Mutations in an antibody Fv modelled against 3-oxoacyl-[acyl-carrier-protein] reductase

A helical glutamine, touched by both antibody chains, lay at the centre of the site on this target, a 3-oxoacyl-[acyl-carrier-protein] reductase sequence from Acetobacteraceae that may represent only part of the enzyme. All structures and mutational effects were computed, not measured.

Target sequence: MNQKYVALVTGANRGIGYSIAKQLIAAGIDVIGTYYTNEAEAQAAKTALSTDTAKLRMLKLDISDYTTFATFTA

Starting design: VH: EVQLQQSGAELVRPGALVKLSCKASGFSVRTHVTHWVKQRPEQGLEWIGWILPSNDLLIYDPRFRGKASITADTSSNTAYLQLSSLTSEDAAVYYCATPASPGGIKLDYWGQGTTLTVSA VL: DIQMTQSPSSLFASLGGKVTITCKASQDIYNELAWFQHKPGKGPRLLIHYASSLEPGIPSRFSGSGSGRDYSFSISNLEPEDIATYYCLQIDGPYTFGGGTKLEIK

Backbone model:
């Protein structure tokens, strides 16, 4: 049975964050991405990148809030 | 005042093509998502897709790819739904909808619907 | 594809009463669910987003709850204006409506 990993990627709705999320999903890693204001971009990223084996979910979050990252290492 | 004014009822033949319009007032189709939704009486509501011109975003439900084409003309502030290769299954009421906020995805405001009838 | 199973398909209720409608998703949707009211001759009206957040201008007798796959929508103190068909919508994946619930009041 393959173990599923979950990654946190800030600013995954566009730019470098989107590209990182895309590569992680392609590698079979579930991703929780963040975005600040553009909900439509976040929804589009979720739709474009999610697959049957790895899923992108999007969370509205200020990218300066590092405390959210610590909760996913457990 | 936010309004979505949809084009009038259409009667078309099987195999034809139709283009339905949704004219926005009180906001810009360039900066606001336009959703399209299909309603058949026995099948309820089906989401077709949405467009956001400002970000070059266009998303379809996979079941409507090849059937539906969503476009927008920002100069006339109008979104369009084009349906091709029409069959009786395409006969429905079609709605457009938009969020209240730029960049949002909610279906806050709705047009009154356009009835499409397909007959031989 | 995320399927939404909405129950019941129709309801009869009394003025002043309470009704509850449920939607079950085929997988977790993380509260990404909205509830709509649809009356003949008009476009649908958004009532609730994020499973439980009431839209501005919607009376507090409308409510939503749930998590995971299981979501509920309730109307208390039923009024004649509540006669409509109600739909859930999930937006976690490609958007999917529930089958609808037609509410009639005696």
């Amino acid at each position: 049975m393959n173990q599923k990993y979950v990654a946190l990627v800030t600013g995954a709705n566009r730019g470098i964050g989107y590209s990182i999320a895309k590569q992680l999903i392609a590698a079979g890693i579930d991703v929780i991405g963040t975005y600040y204001t553009n909900e439509a971009e976040a929804q589009a990223a979720k739709t474009a990148l999610s697959t049957d084996t790895a899923k992108l979910r999007m969370l509205k979050l200020d990218i300066s809030d590092y405390t959210t990252f610590a909760t996913f290492t457990a | 005042e936010v309004q979505l004014q949809q084009s009038g009822a259409e009667l078309v033949r099987p195999g034809a093509l139709v283009k339905l319009s949704c004219k926005a007032s009180g906001f810009s189709v360039r900066t606001h998502v336009t959703h399209w939704v299909k309603q058949r009486p026995e099948q309820g509501l089906e989401w077709i897709g949405w467009i956001l011109p400002s970000n070059d975003l266009l998303i379809y439900d996979p079941r409507f790819r090849g059937k539906a084409s969503i476009t927008a003309d920002t100069s006339s502030n109008t979104a369009y739904l084009q349906l091709s290769s029409l069959t009786s299954e395409d006969a429905a009421v079609y709605y457009c909808a938009t969020p209240a906020s730029p960049g949002g995805i909610k279906l806050d405001y709705w047009g009154q619907g356009t009835t499409l009838t397909v007959s031989a | 594809d995320i399927q939404m199973t909405q129950s019941p398909s129709s309801l009869f209720a009394s003025l002043g009463g309470k009704v509850t409608i449920t939607c079950k998703a085929s997988q977790d949707i993380y509260n990404e669910l909205a509830w709509f009211q649809h009356k003949p001759g008009k476009g649908p009206r958004l009532l609730i987003h994020y499973a439980s957040s009431l839209e501005p201008g919607i009376p507090s007798r409308f409510s939503g709850s749930g998590s995971g796959r299981d979501y509920s929508f309730s109307i208390s103190n039923l009024e004649p204006e509540d006669i409509a068909t109600y739909y859930c919508l999930q937006i976690d994946g490609p958007y999917t409506f529930g089958g609808g619930t037609k509410l009639e009041i005696k």

Antibody residues are marked HC (heavy chain) or LC (light chain), and unmarked residues belong to the target. Numbering is sequential along each chain and follows no antibody scheme. The glutamine, Gln43, shared its helix with Glu39, Ala40, Glu41, Ala44, Lys46 and Thr47. Asn38 lay in the preceding loop, and Lys55 and Arg57 on a nearby strand. Each step was made on, and compared with, the best design so far, called the working design.

Step 1 was LC Tyr95Phe in CDR-L3, where the tyrosine rested against Gln43. In terms of predicted binding, it was neither a gain nor a loss, and the working design was kept. Phenylalanine made the same contact, suggesting that the hydroxyl was dispensable.

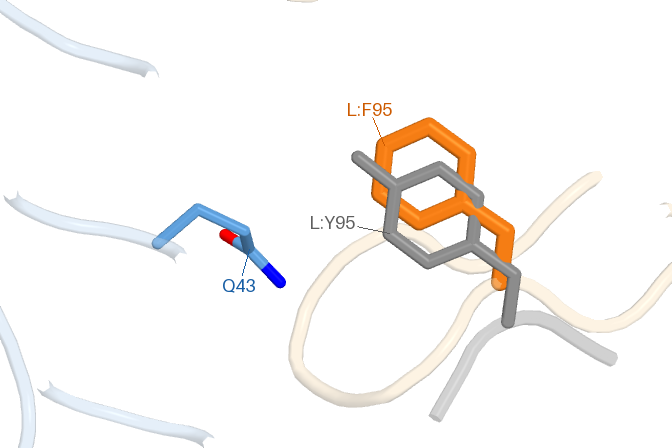
LC Tyr95Phe beside Gln43, with the old side chain in gray, the new one in orange and target residues in blue. Here and below, any dashes link polar atoms that lie close in one sampled model; some don't hold up in repeat predictions, and the text doesn't count them.

Step 2, LC Asp92Ser, replaced a CDR-L3 residue that held Lys46 through a salt bridge and a backbone hydrogen bond. Affinity was expected to hold steady, and the mutation was not adopted. Serine only grazed Lys46, so the charge pair apparently contributed little, perhaps because LC Glu32 also paired with this lysine.

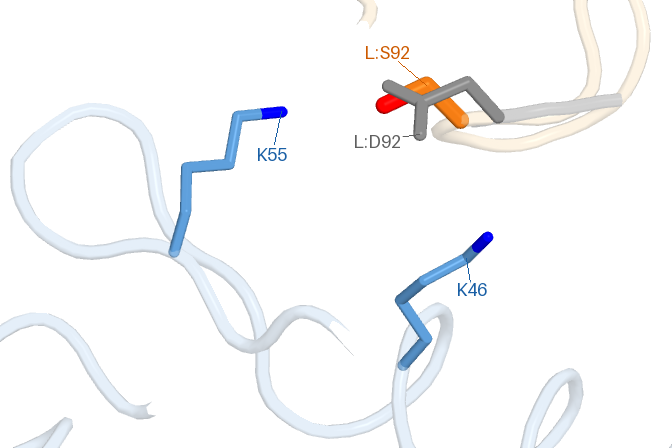
LC Asp92Ser with Lys46 and Lys55.

Step 3 combined HC Leu52Ile + HC Ile59His + LC Tyr30Asp + LC Asp92Gln. The original residues, respectively, brushed Ala40, lay against Ala44, lay against Arg57 and paired with Lys46. The combination was predicted to reduce affinity sharply and was discarded. The variant could not be placed reliably on the target, and no single mutation could be blamed.

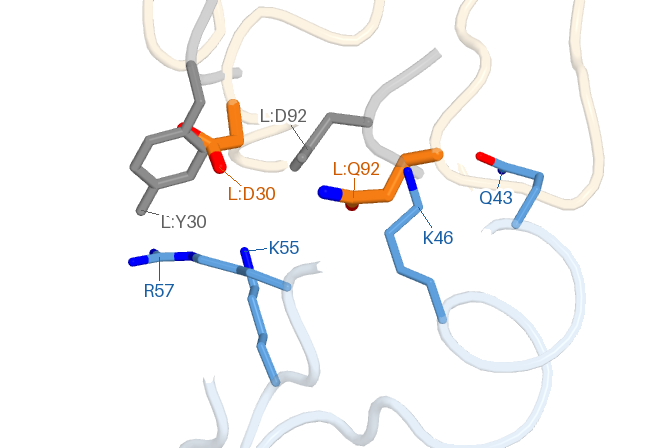
LC Asp92Gln and LC Tyr30Asp with Gln43, Lys46, Lys55 and Arg57.

Step 4 was HC Gly103Ala + LC Glu32Ile + LC Asp92Tyr + LC Gly93Asp. HC Gly103, in CDR-H3, made backbone-to-backbone hydrogen bonds with Glu39 and Ala40, both LC acids paired with Lys46, and LC Gly93 skimmed Gln43. The set was modelled as harmful to binding and was dropped. No dependable binding geometry emerged. Removing both partners of Lys46 was one possible cause among several.

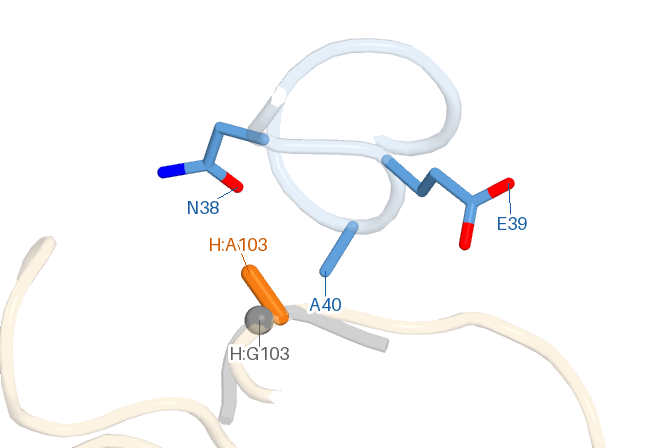
HC Gly103Ala with Asn38, Glu39 and Ala40.

Step 5 tested LC Asp92Tyr alone, again replacing a partner of Lys46. Predicted binding was essentially unchanged, and the aspartate stayed. Tyrosine kept the backbone hydrogen bond, lay along Lys46 and hydrogen-bonded to the Leu56 backbone, which may have offset the lost salt bridge. This mutation alone therefore did not account for step 4.

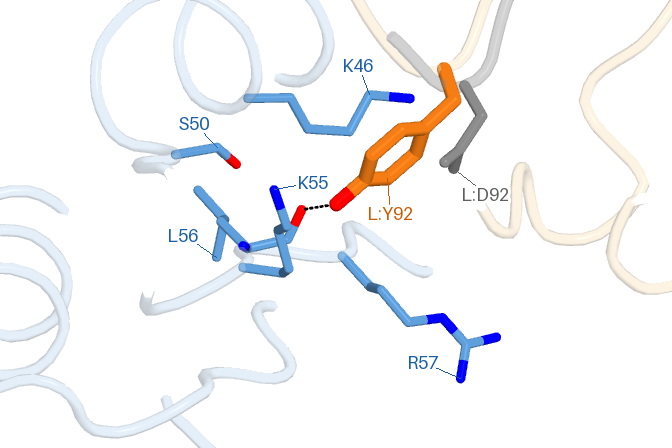
LC Asp92Tyr with Lys46, Ser50, Lys55, Leu56 and Arg57.

Step 6, HC Gly103Tyr, added a side chain where glycine had bonded to the Glu39 and Ala40 backbone. In terms of predicted binding it was an improvement, and the variant became the working design. The backbone bonds survived, the ring settled against Asn38, and LC Tyr30 gained contact with Lys55. The flat ring probably covered surface that glycine had left open at the start of the helix.

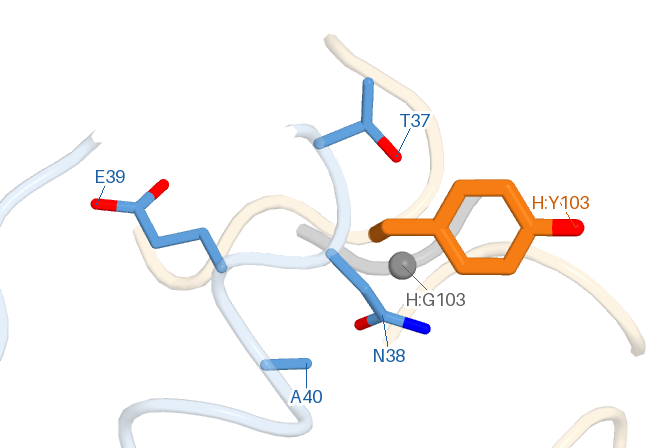
HC Gly103Tyr with Thr37, Asn38, Glu39 and Ala40.

Step 7 was HC Asn55Thr + HC Gly104Glu + LC Gly93Arg + LC Tyr95Phe. In the working design, HC Asn55 of CDR-H2 hydrogen-bonded to Asn38, HC Gly104 lightly touched Glu39 and Ala40, LC Gly93 skimmed Gln43, and LC Tyr95 rested on it. Affinity was expected to rise, and all four mutations were carried forward. HC Thr55 kept the Asn38 bond and added contact with Glu41, LC Arg93 reached Thr47 and Lys55, and LC Phe95 stayed on Gln43. The added packing may have outweighed two like-charge approaches, HC Glu104 to Glu39 and LC Arg93 to Lys55, but individual contributions were unresolved.

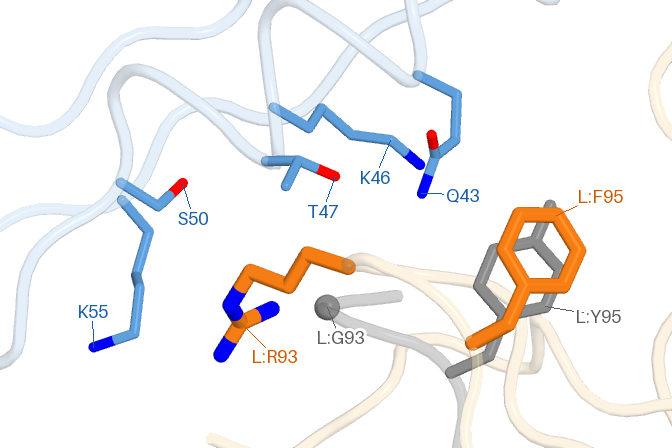
LC Gly93Arg and LC Tyr95Phe with Gln43, Lys46, Thr47, Ser50 and Lys55.

Step 8 was HC Val33Thr + HC Ile105Val + LC Tyr50Thr + LC Phe95Leu. HC Val33 brushed Ala40, while HC Ile105 bonded to Glu39 through its backbone and covered Glu39, Ala40 and Gln43. LC Tyr50 hydrogen-bonded to Glu39, and LC Phe95 lay on Gln43. The variant was computed to be affinity-reducing and was set aside. Both HC replacements kept their contacts, but LC Thr50 lost Glu39, LC Leu95 scarcely reached Gln43, and HC Thr55 lost Asn38 and Glu41. Several smaller side chains together may have loosened the fit.

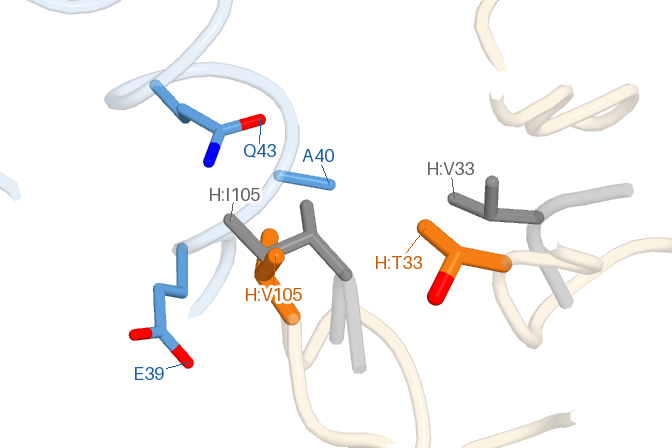
HC Ile105Val and HC Val33Thr with Glu39, Ala40 and Gln43.

Step 9, HC Tyr103Leu, exchanged the ring lying on Asn38 for a branched aliphatic group. It was predicted to be very harmful to binding, and tyrosine was retained. Leucine kept the backbone bonds and touched Thr37 and Asn38, but HC Thr55 lost Asn38 and Glu41. A branched group may have suited this polar loop less well than a flat ring.

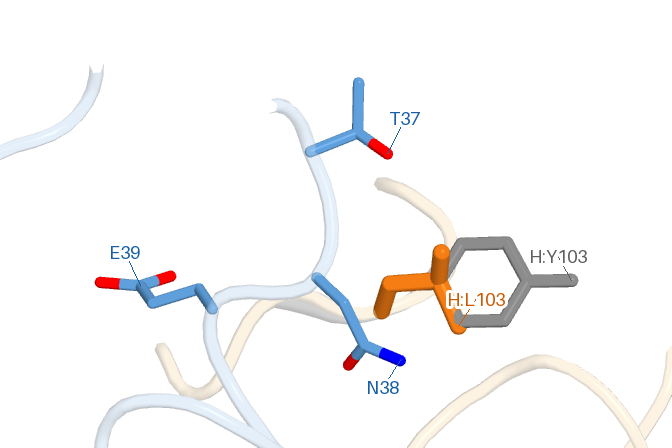
HC Tyr103Leu with Thr37, Asn38 and Glu39.

Step 10, LC Tyr50Leu in CDR-L2, removed a hydroxyl bonded to Glu39. Modelled binding remained about the same, as did the working design. Leucine made no lasting target contact, implying that this hydrogen bond mattered little.

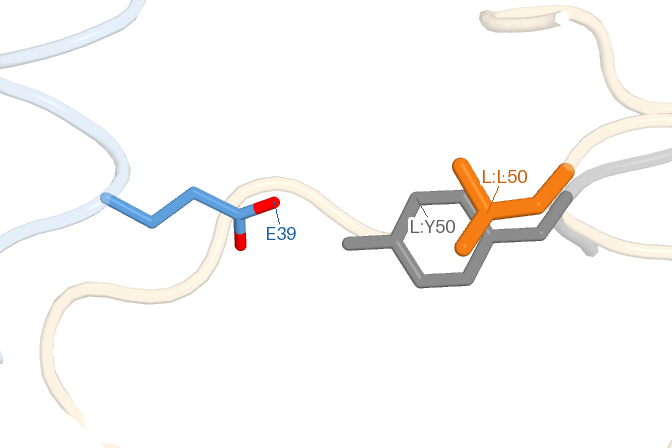
LC Tyr50Leu with Glu39.

Step 11 was HC Trp50Met + HC Tyr103Met + LC Ile91Tyr + LC Asp92Thr. HC Trp50 covered Ala40 and Ala44, and HC Tyr103 held Asn38 and the adjoining backbone. LC Ile91 grazed Gln43 and Lys46, while LC Asp92 bonded to both. Predicted binding took a large step backward, and the set was rejected. The complex could not be modelled with confidence. Losing two aromatic rings was a plausible cause, although the four mutations were not separated.

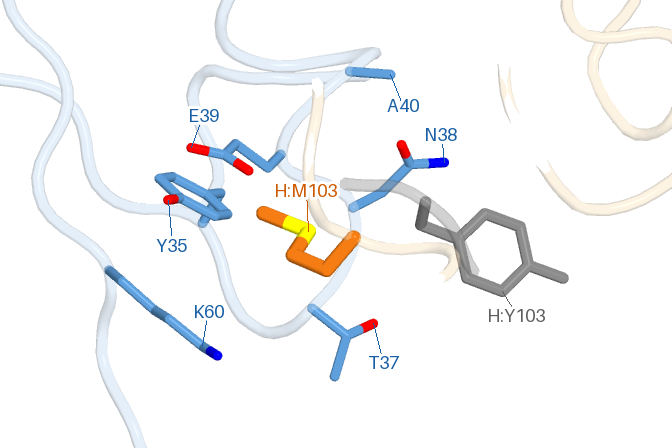
HC Tyr103Met, with the variant laid onto the earlier design's pose, near Tyr35, Thr37, Asn38, Glu39, Ala40 and Lys60.

Step 12, HC Tyr103Gly, took the ring off Asn38 and restored the starting residue. Affinity was expected to fall, so the reversion was not kept. The backbone bonds persisted, but HC Thr55 also lost its bond to Asn38. This supported a role for the ring itself, though the contacts did not explain why glycine cost less than leucine.

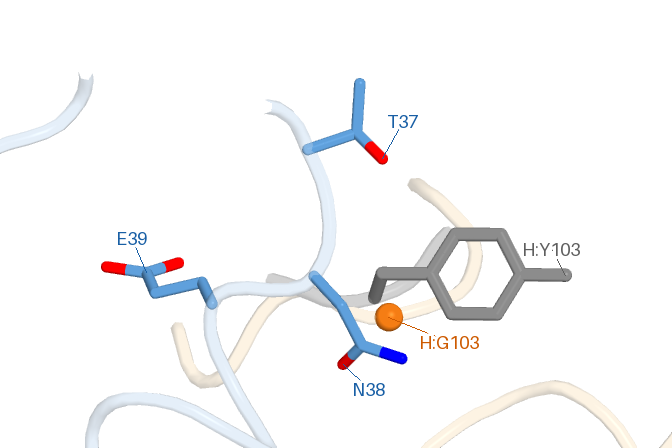
HC Tyr103Gly with Thr37, Asn38 and Glu39.

Step 13 was HC Ile59Tyr in CDR-H2, where isoleucine sat against Ala44. The mutation was predicted to be affinity-enhancing and entered the working design. Tyrosine lay against Thr47 instead, HC Trp50 gained contact with Gln43, and a backbone bond to Gln43 passed from LC Asp92 to LC Ile91. The longer side chain probably helped by reaching one turn further along the helix.

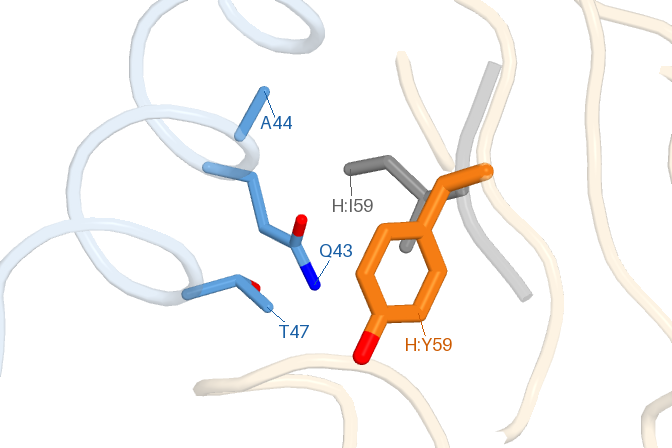
HC Ile59Tyr with Gln43, Ala44 and Thr47.

Step 14, HC Leu57Ile, altered the CDR-H2 residue covering Ala40 and Ala44. It was computed to be inconsequential for binding, and leucine remained. Isoleucine covered the same alanines, which seemed to accept either hydrophobic shape.

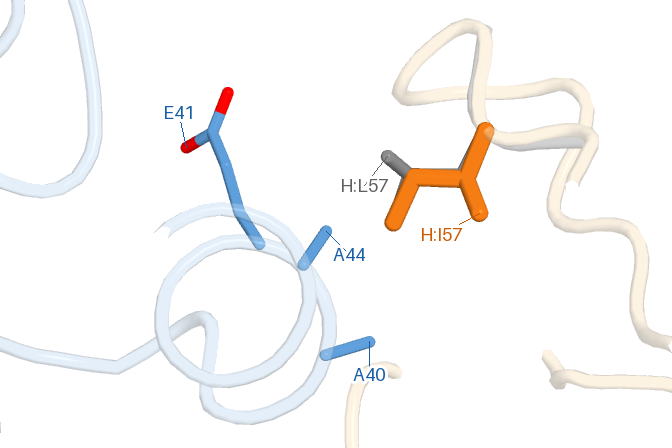
HC Leu57Ile with Ala40, Glu41 and Ala44.

Step 15, LC Asp28Arg, reversed the charge of a CDR-L1 residue with no consistent target contact. Predicted binding showed no real change, and the mutation was left out. Arginine merely brushed Ala74, so the position was probably too peripheral to matter.

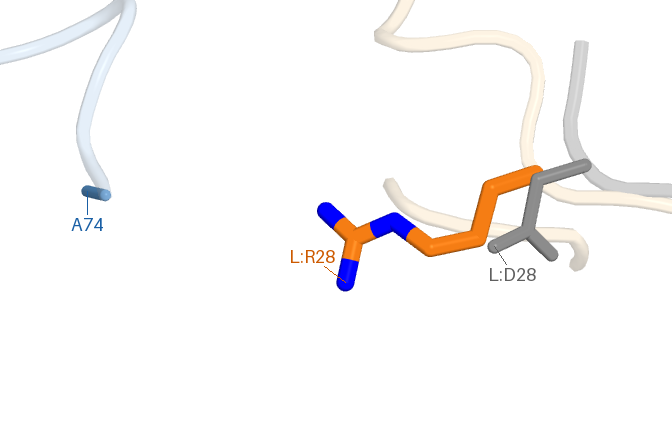
LC Asp28Arg with Ala74.

Step 16, LC Arg93Trp, replaced a side chain lying along Lys46, Thr47 and Lys55. In terms of predicted binding it was a major setback, and arginine was kept. Tryptophan retained only Thr47, LC Pro94 lost its backbone bond to Gln43, and HC Thr55 lost Asn38 and Glu41. Although it removed the like charge near Lys55, the rigid ring apparently could not follow the surface as arginine had.

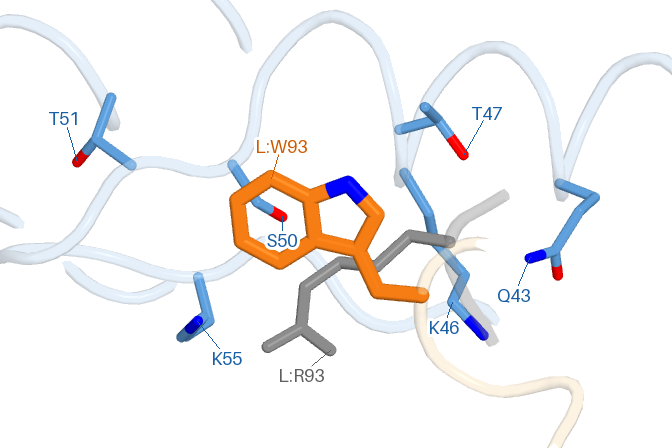
LC Arg93Trp with Gln43, Lys46, Thr47, Ser50, Thr51 and Lys55.

Step 17, LC Asp92Glu, lengthened the acid paired with Lys46. Affinity was expected to drop, and aspartate was retained. Glutamate kept the salt bridge and added a backbone bond to Lys46, while LC Arg93 gained Ser50 and lost Lys55. That shift may have mattered, but the contacts gave no clear explanation.

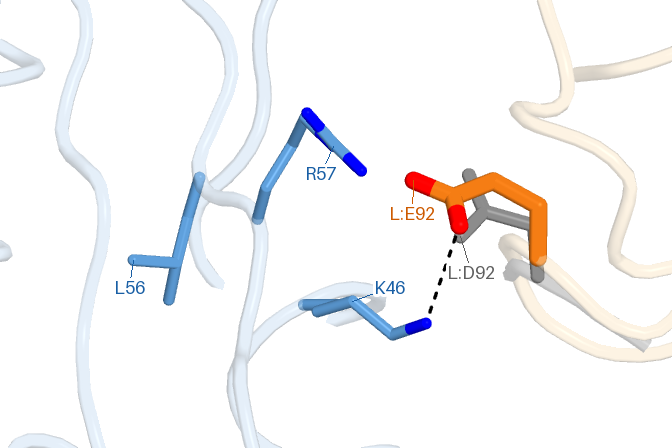
LC Asp92Glu with Lys46, Leu56 and Arg57.

The best design overall came from step 13 and carried HC Asn55Thr + HC Ile59Tyr + HC Gly103Tyr + HC Gly104Glu + LC Gly93Arg + LC Tyr95Phe. It was predicted to bind far better than the starting design, with moderate confidence in the modelled interface.

Final design: VH: EVQLQQSGAELVRPGALVKLSCKASGFSVRTHVTHWVKQRPEQGLEWIGWILPSTDLLYYDPRFRGKASITADTSSNTAYLQLSSLTSEDAAVYYCATPASPYEIKLDYWGQGTTLTVSA VL: DIQMTQSPSSLFASLGGKVTITCKASQDIYNELAWFQHKPGKGPRLLIHYASSLEPGIPSRFSGSGSGRDYSFSISNLEPEDIATYYCLQIDRPFTFGGGTKLEIK

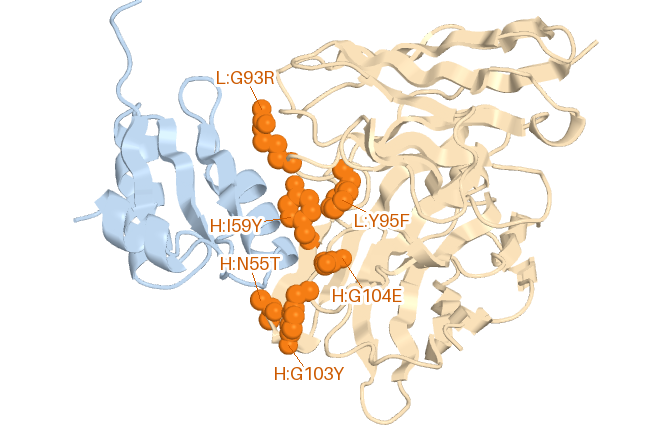
The whole final complex, with the target in pale blue, the binder in pale orange and side chains that differ from the start as orange spheres.

The predictions favored a binder that covered the helix from end to end. The clearest preferences were tyrosine at HC position 103, against Asn38 with its backbone bonded to Glu39 and Ala40, and tyrosine at HC position 59, against Thr47. Between them, HC Trp50, HC Ile105, leucine or isoleucine at HC position 57 and an aromatic ring at LC position 95 covered Ala40, Gln43 and Ala44, although their necessity was not tested singly. Flexible LC Arg93 suited the surface around Lys46 and Lys55, and the HC Thr55 bond to Asn38 was lost in several variants predicted to be weaker. LC positions 28 and 50 tolerated change, as did LC position 92 in the starting design. The predictions disfavored leucine or glycine at HC position 103, tryptophan at LC position 93, glutamate at LC position 92, and combinations that removed both acids near Lys46 or several aromatic contacts at once.